Minibinder mutations against the B5 domain of phenylalanine--tRNA ligase

The target is the B5 domain of the beta subunit of Mycobacterium leprae phenylalanine--tRNA ligase, the enzyme that attaches phenylalanine to its tRNA. The site is a mostly helical surface with adjoining loops, and the binder is a helical miniprotein of 87 residues.

Target sequence: WSLPPIRIAVDLPDRIAGVVYNQGATTKRLTQIGAVVVDTVSSEGHTLTVTPPSWRPDLLQPSDLVEEVLRLEGLEVIRS

Starting binder: SAESERLRRRLRRLLRLFKALVKRSKKDPERAVRMIDEIIAAVEGGAKWAKIERMLKKLKGSINLTKTERAIMAFMLFIVGQLKALQ

Backbone model:
Amino acid sequence: WSLPPIRIAVDLPDRIAGVVYNQGATTKRLTQIGAVVVDTVSSEGHTLTVTPPSWRPDLLQPSDLVEEVLRLEGLEVIRS
Amino acid sequence: SAESERLRRRLRRLLRLFKALVKRSKKDPERAVRMIDEIIAAVEGGAKWAKIERMLKKLKGSINLTKTERAIMAFMLFIVGQLKALQ
Repeated sequence: WSLPPIRIAVDLPDRIAGVVYNQGATTKRLTQIGAVVVDTVSSEGHTLTVTPPSWRPDLLQPSDLVEEVLRLEGLEVIRS
Repeated sequence: SAESERLRRRLRRLLRLFKALVKRSKKDPERAVRMIDEIIAAVEGGAKWAKIERMLKKLKGSINLTKTERAIMAFMLFIVGQLKALQ
């Protein structure tokens, strides 16, 4: 079994946060937490379909994914 | 409501992350940390969301924010906007 997939625009974290991270940061960070990320480019835009790992049933909405991306970006800063 | 409580919990998590970033990025973080702790206490105490928003904007204007700190501040303000709309 798997958790429900979540669709998110690839740049949603950038738009909510008002800053631009490097290209691919959203995919990179979501993969780091164990999610399966499928990248789709269509006439409607560039979206990601994200299946959270089974141990993260708290990841249910696009904003949960935005929080994860920002959390990991913050941890990278702290580490440096 | 369930959505309102979920957003409140997310706001608390982001405040704690923001506090950790500020403690590491600033040479003299004491005043900023006190401001952040006051905001956390106001959230826990059920202060009006308009007051929480004013406190966040005051904090934002009182220190130089790194790129990541700006991102988290923007997300916190976005969440407070959603909480205001729910009440």

On the target, I16, V66 and L70 form a nonpolar patch beside the acidic D64 and E67, while V19, V77 and I78 offer further nonpolar surface. The binder meets this site with helices 1 and 4. Every structure and binding effect described here is a computational prediction, not a measurement. Each design places a mutation in the baseline, meaning the best binder so far, and is compared with it.

The first design is L21->F, in helix 1, where the leucine rests against target G74, V77 and I78. Our model suggests that this mutation hinders recognition of the target, so leucine stays. No reliable binding pose emerges, perhaps because the ring is too bulky for the space.

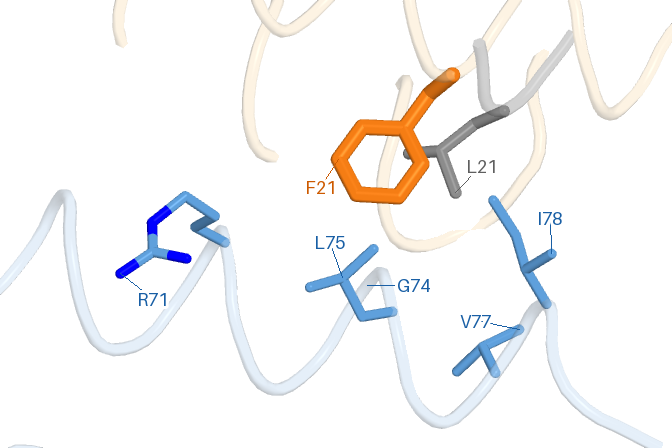
L21->F near target G74, V77 and I78, with the old side chain in gray, the new one in orange and target residues in blue. These views use one predicted model apiece and draw its polar contacts as dashes; a bond that most other predictions lack is treated as absent in the text.

A74->N changes a helix 4 alanine that lies against target A17. Predicted affinity roughly matches the baseline, and the mutation is not adopted. The asparagine hydrogen bonds to the backbone of target I16 and the binder shifts. Binder R6 and L7 gain contacts with target D58, L60 and Q61, while binder L21 leaves target G74 and V77, so gains and losses may cancel.

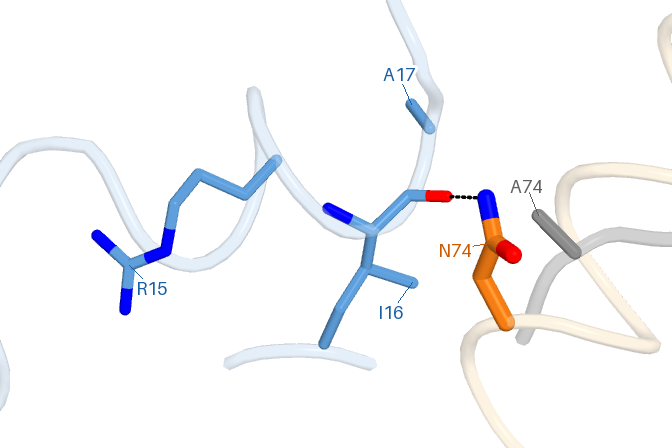
A74->N beside target R15, I16 and A17.

F75->Y adds a hydroxyl to a helix 4 ring seated among target I16, V66, E67 and L70. By prediction, this may render the binder far less potent at binding than the baseline, and it is discarded. The variant has no dependable pose. A likely cost is burying a polar group in a largely nonpolar patch.

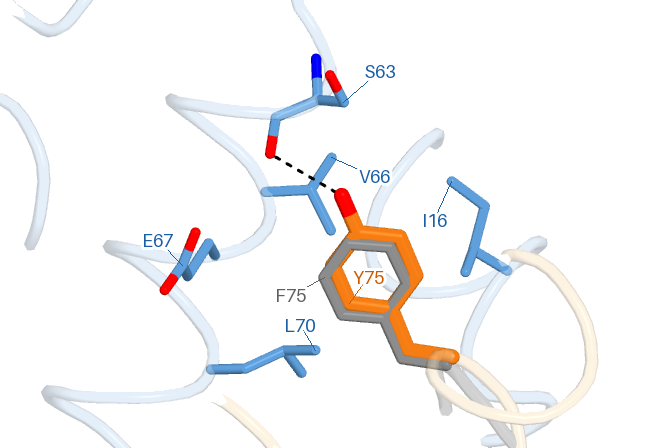
F75->Y among target I16, V66, E67 and L70.

L17->Y replaces a helix 1 leucine that only grazes target L70 and R71. Given this mutation, computed binding drops sharply, and the baseline stands. The binder cannot be placed with confidence, which suggests that a lightly contacting position can still lack room for an aromatic ring.

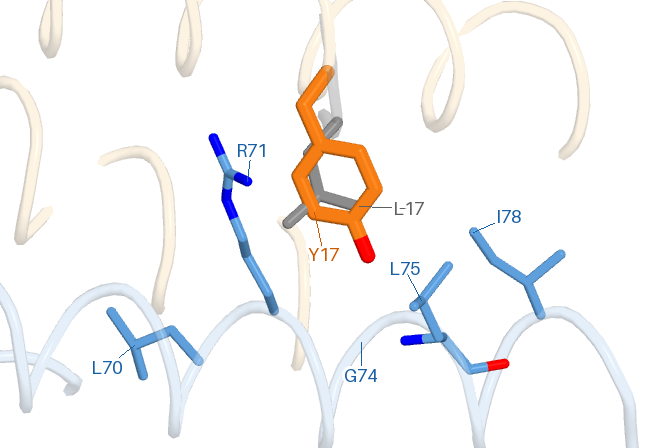
L17->Y near target L70, R71, G74 and I78.

R10->Y removes a helix 1 arginine that hydrogen bonds to target S63 and forms salt bridges with target D64 and E67. When it is introduced, modelled binding declines steeply, so it is not kept. No convincing complex forms. Tyrosine gives up the charge, and its rigid ring probably cannot adapt to the acidic surface as arginine can.

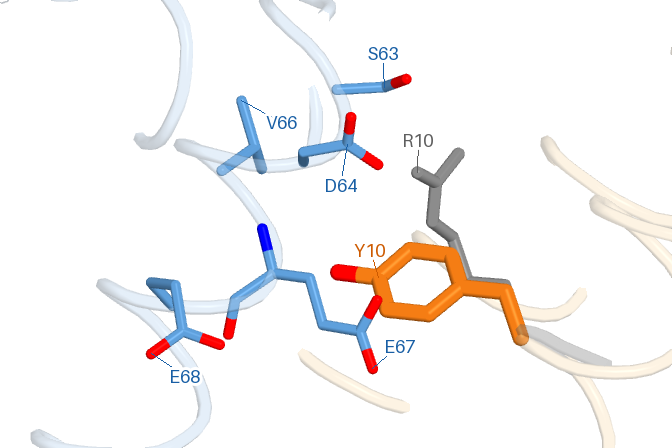
R10->Y overlaid on the baseline pose, with target S63, D64 and E67.

L17->D puts an acid in place of the leucine at the edge of target L70 and R71. Our model suggests that this severely hinders recognition, and leucine is retained. The pose is uncertain. The nearby positive charge of target R71 apparently does not compensate for losing a nonpolar side chain.

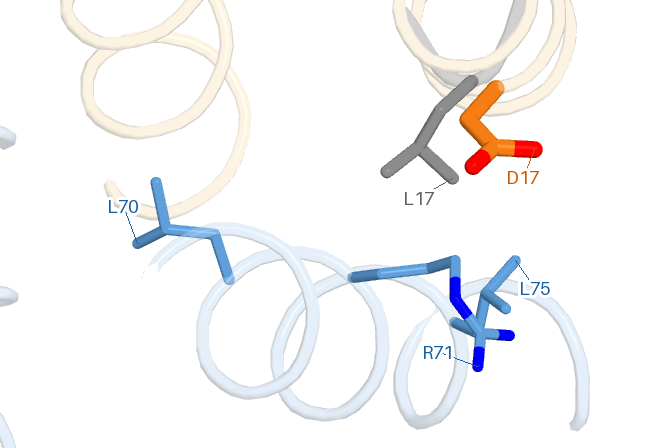
L17->D beside target L70, R71 and L75.

R10->P exchanges the arginine facing target S63, D64 and E67 for proline. Predicted affinity is greatly decreased relative to the baseline, which is unchanged. No trustworthy pose is found. Proline has no polar side chain to offer these residues and lacks a backbone NH, so it may also distort helix 1.

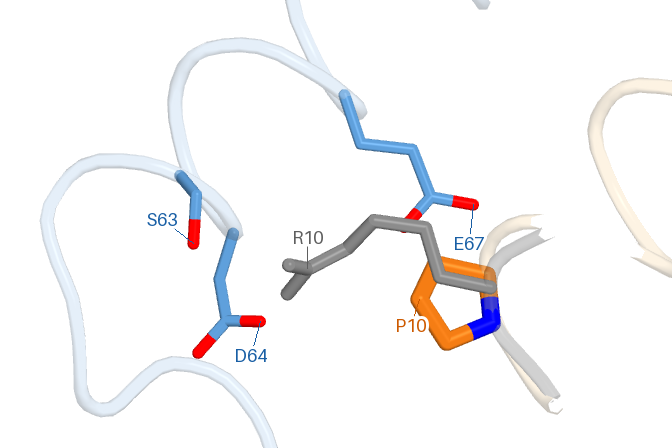
R10->P superimposed on the baseline pose, near target S63, D64 and E67.

R70->P alters a helix 4 arginine that just brushes target A17 and V19. The mutation is expected to make the binder much less potent at binding, and it is set aside. The complex is left poorly defined. With so little direct contact to lose, disruption of helix 4 is the likelier cause.

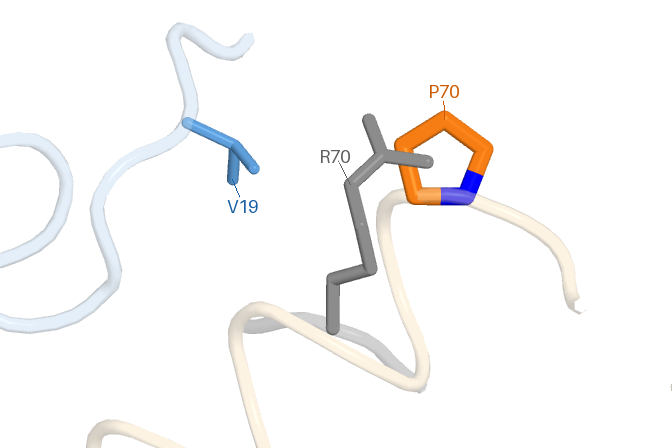
R70->P laid over the baseline pose, with target V19.

R10->S shortens the side chain that pairs with target D64 and E67 and hydrogen bonds to target S63. With this mutation, predicted binding rises, and the design becomes the baseline. Serine hydrogen bonds to target E67, and binder F75 gains contact with target S63. A small polar residue may let the neighboring surfaces settle together, outweighing the lost salt bridges.

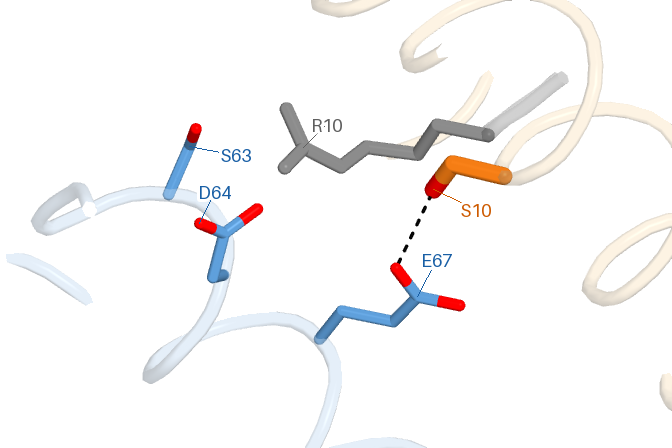
R10->S facing target S63, D64 and E67.

S10->H replaces that serine, a hydrogen bond partner of target E67. When histidine is introduced, computed binding declines heavily, so serine stays. The variant finds no clear pose. As with tyrosine, a rigid ring seems to fit poorly here even though it can form hydrogen bonds.

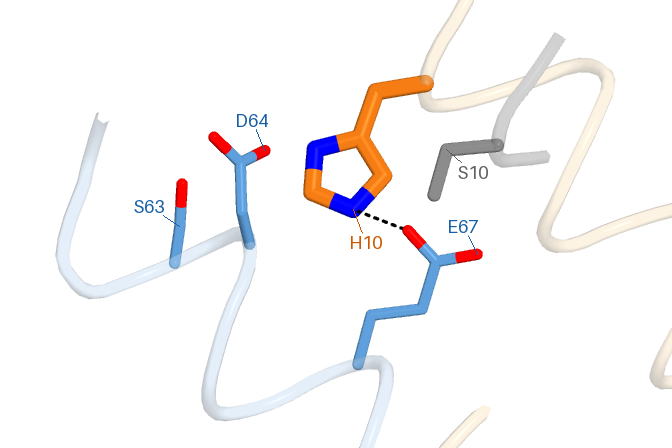
S10->H next to target S63, D64 and E67.

T68->Y enlarges a helix 4 threonine that sits against target V77. Our model suggests that the mutation strongly hinders recognition, and it is not carried forward. There is no reliable pose to inspect, but tyrosine plausibly crowds a place where helix 4 runs close to the target.

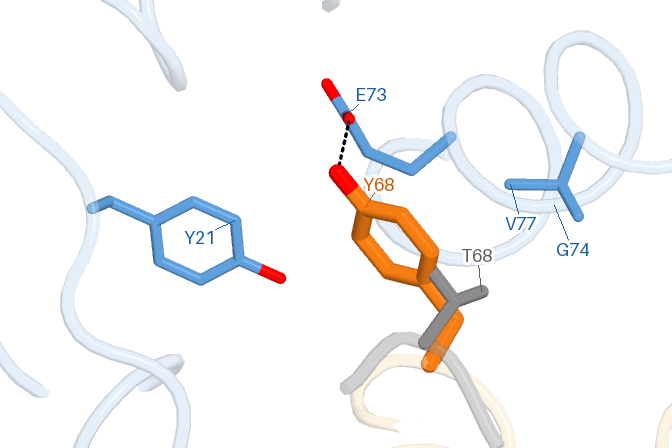
T68->Y near target Y21, E73, G74 and V77.

R70->W puts a large aromatic residue where arginine skims target A17 and V19. Predicted affinity is decreased relative to the baseline, which keeps its arginine. The binder adopts a different pose, in which the tryptophan makes no lasting contact with the target. The contacts do not explain why it moves.

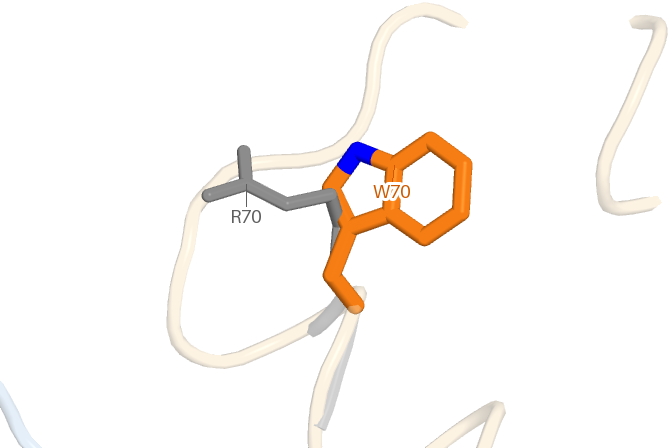
R70->W with the old binder overlaid on the new pose, and no target residue near enough to draw.

F75->S removes the ring that contacts target I16, S63, V66, E67 and L70. The prediction is that this leaves the binder far less potent at binding, so phenylalanine remains. No well-defined complex results, probably because serine is too small and polar to cover the nonpolar patch.

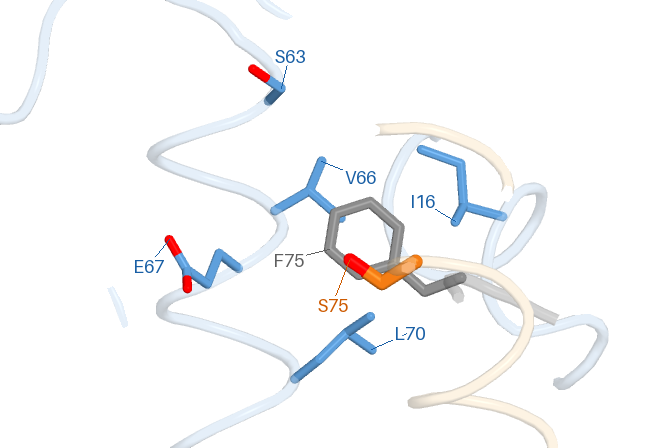
F75->S among target I16, S63, V66, E67 and L70.

A74->N is now applied to the baseline carrying S10, where the alanine still touches target A17. Given this mutation, modelled binding rises, and the baseline becomes R10->S/A74->N. Asparagine keeps the contact with target A17 and hydrogen bonds to its backbone, while binder L17 gains packing against target R71. Earlier, the same mutation bonded to target I16 in a shifted pose, so its value appears to depend on how binder position 10 lets the helices sit.

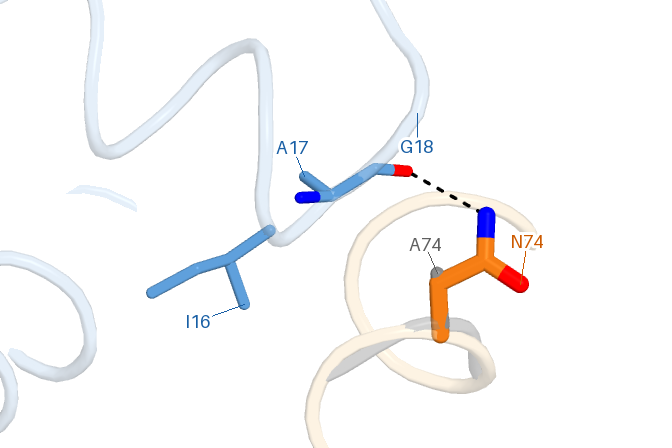
A74->N beside target I16, A17 and G18.

L17->D is made in this baseline, where the leucine lies against target R71 and G74. When it is introduced, predicted binding declines sharply, and it is dropped. The aspartate forms a salt bridge with target R71, but binder R13 ends up near that same positive charge. Binder L21 also loses target G74 and V77, and binder R24 loses its hydrogen bond to the backbone of target S80. The new ion pair seems a poor trade for these losses.

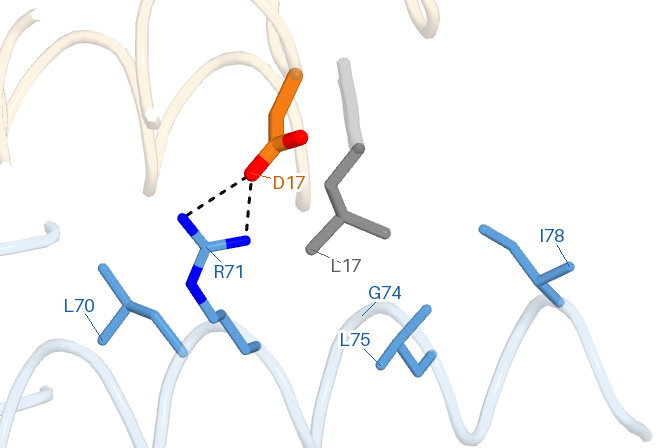
L17->D near target L70, R71, G74 and I78.

L17->I changes the branching of the side chain that meets target R71 and G74. Our model suggests that this has little or no effect on recognition, and the baseline keeps leucine. Isoleucine touches the same residues, consistent with a preference for a medium-sized aliphatic side chain.

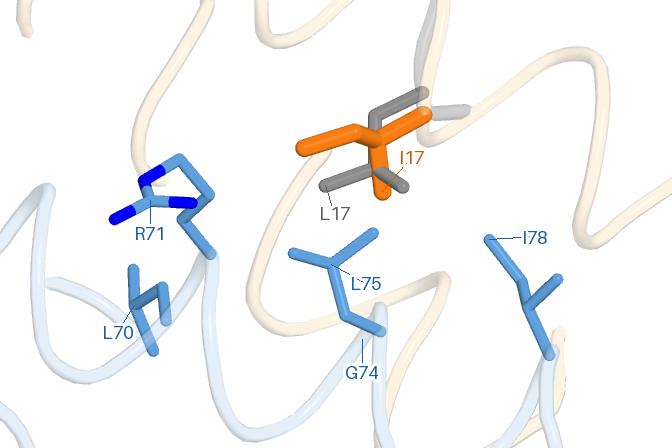
L17->I alongside target L70, R71, G74 and I78.

I79->R places a charge in helix 4, where the isoleucine has no consistent contact with the target. Predicted affinity is greatly increased, and the mutation joins the baseline. The arginine only lightly touches target Q61 and S63. Elsewhere, binder R6 gains a hydrogen bond to the backbone of target D58, and binder L21 loses target G74. These contacts do not explain so large a gain, though longer-range attraction to the target's acidic residues may contribute.

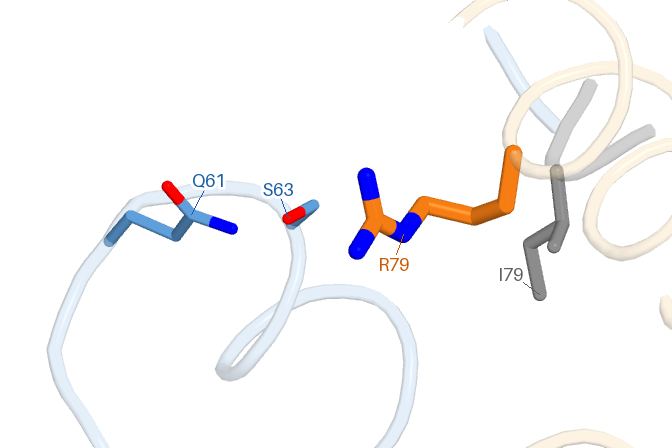
I79->R near target Q61 and S63.

T68->I swaps the threonine against target V77 for a slightly larger, nonpolar residue. As modelled, this may render the binder less potent at binding than the baseline, so threonine is kept. Isoleucine contacts target E73 and G74 instead of V77. Together with the tyrosine result, this suggests that added bulk is unwelcome here, and the lost hydroxyl may also matter.

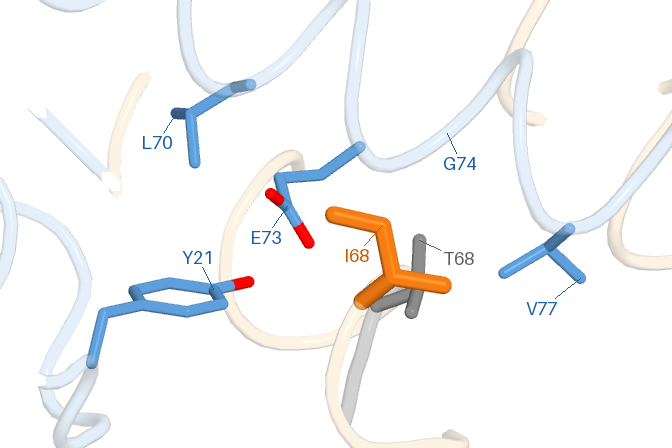
T68->I beside target E73, G74 and V77.

F75->W enlarges the ring lodged among target I16, S63, V66, E67 and L70. With this mutation, computed binding drops a long way, and the baseline stands. Tryptophan reaches the same residues except target E67. Binder R79 gains packing on target S63, but binder R6 loses its bond to target D58. The larger ring probably disturbs a fit closely matched to phenylalanine.

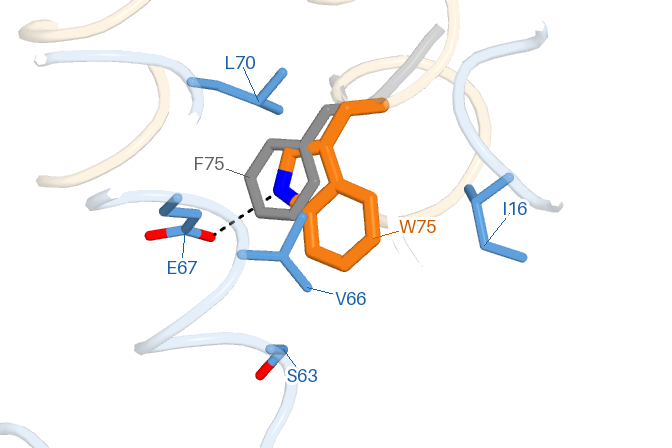
F75->W among target I16, S63, V66, E67 and L70.

The best design overall is R10->S/A74->N/I79->R. It is predicted to bind far better than the starting binder, and its interface is modelled with confidence.

Final binder: SAESERLRRSLRRLLRLFKALVKRSKKDPERAVRMIDEIIAAVEGGAKWAKIERMLKKLKGSINLTKTERAIMNFMLFRVGQLKALQ

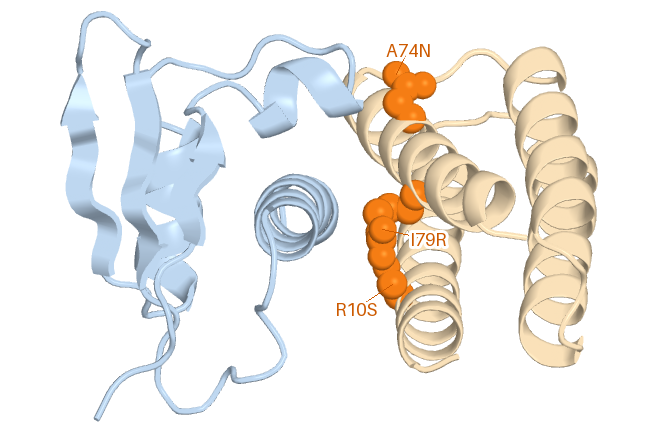
The final complex, with the target in pale blue, the binder in pale orange and side chains that differ from the start as orange spheres.

The predictions favor a binder whose helix 4 sets phenylalanine at position 75 into the patch formed by target I16, V66 and L70, where smaller, larger and hydroxylated replacements all fare much worse. Around it they favor a compact threonine at binder position 68, arginine at 70 and 79, and, with S10 present, an asparagine at 74 that bonds to the target backbone. Binder K67, A71 and F78 also contact the target, but their preferences are untested.

On helix 1, the predictions favor a small polar serine at position 10 facing target E67, leucine or isoleucine at 17, and leucine at 21 against target V77 and I78. Binder E3, R6, R13 and R24 supply further polar contacts in the final model. The changes to avoid are aromatic rings at binder positions 10, 17, 21, 68 and 70, aspartate at 17, isoleucine at 68, and proline at the helical positions 10 and 70.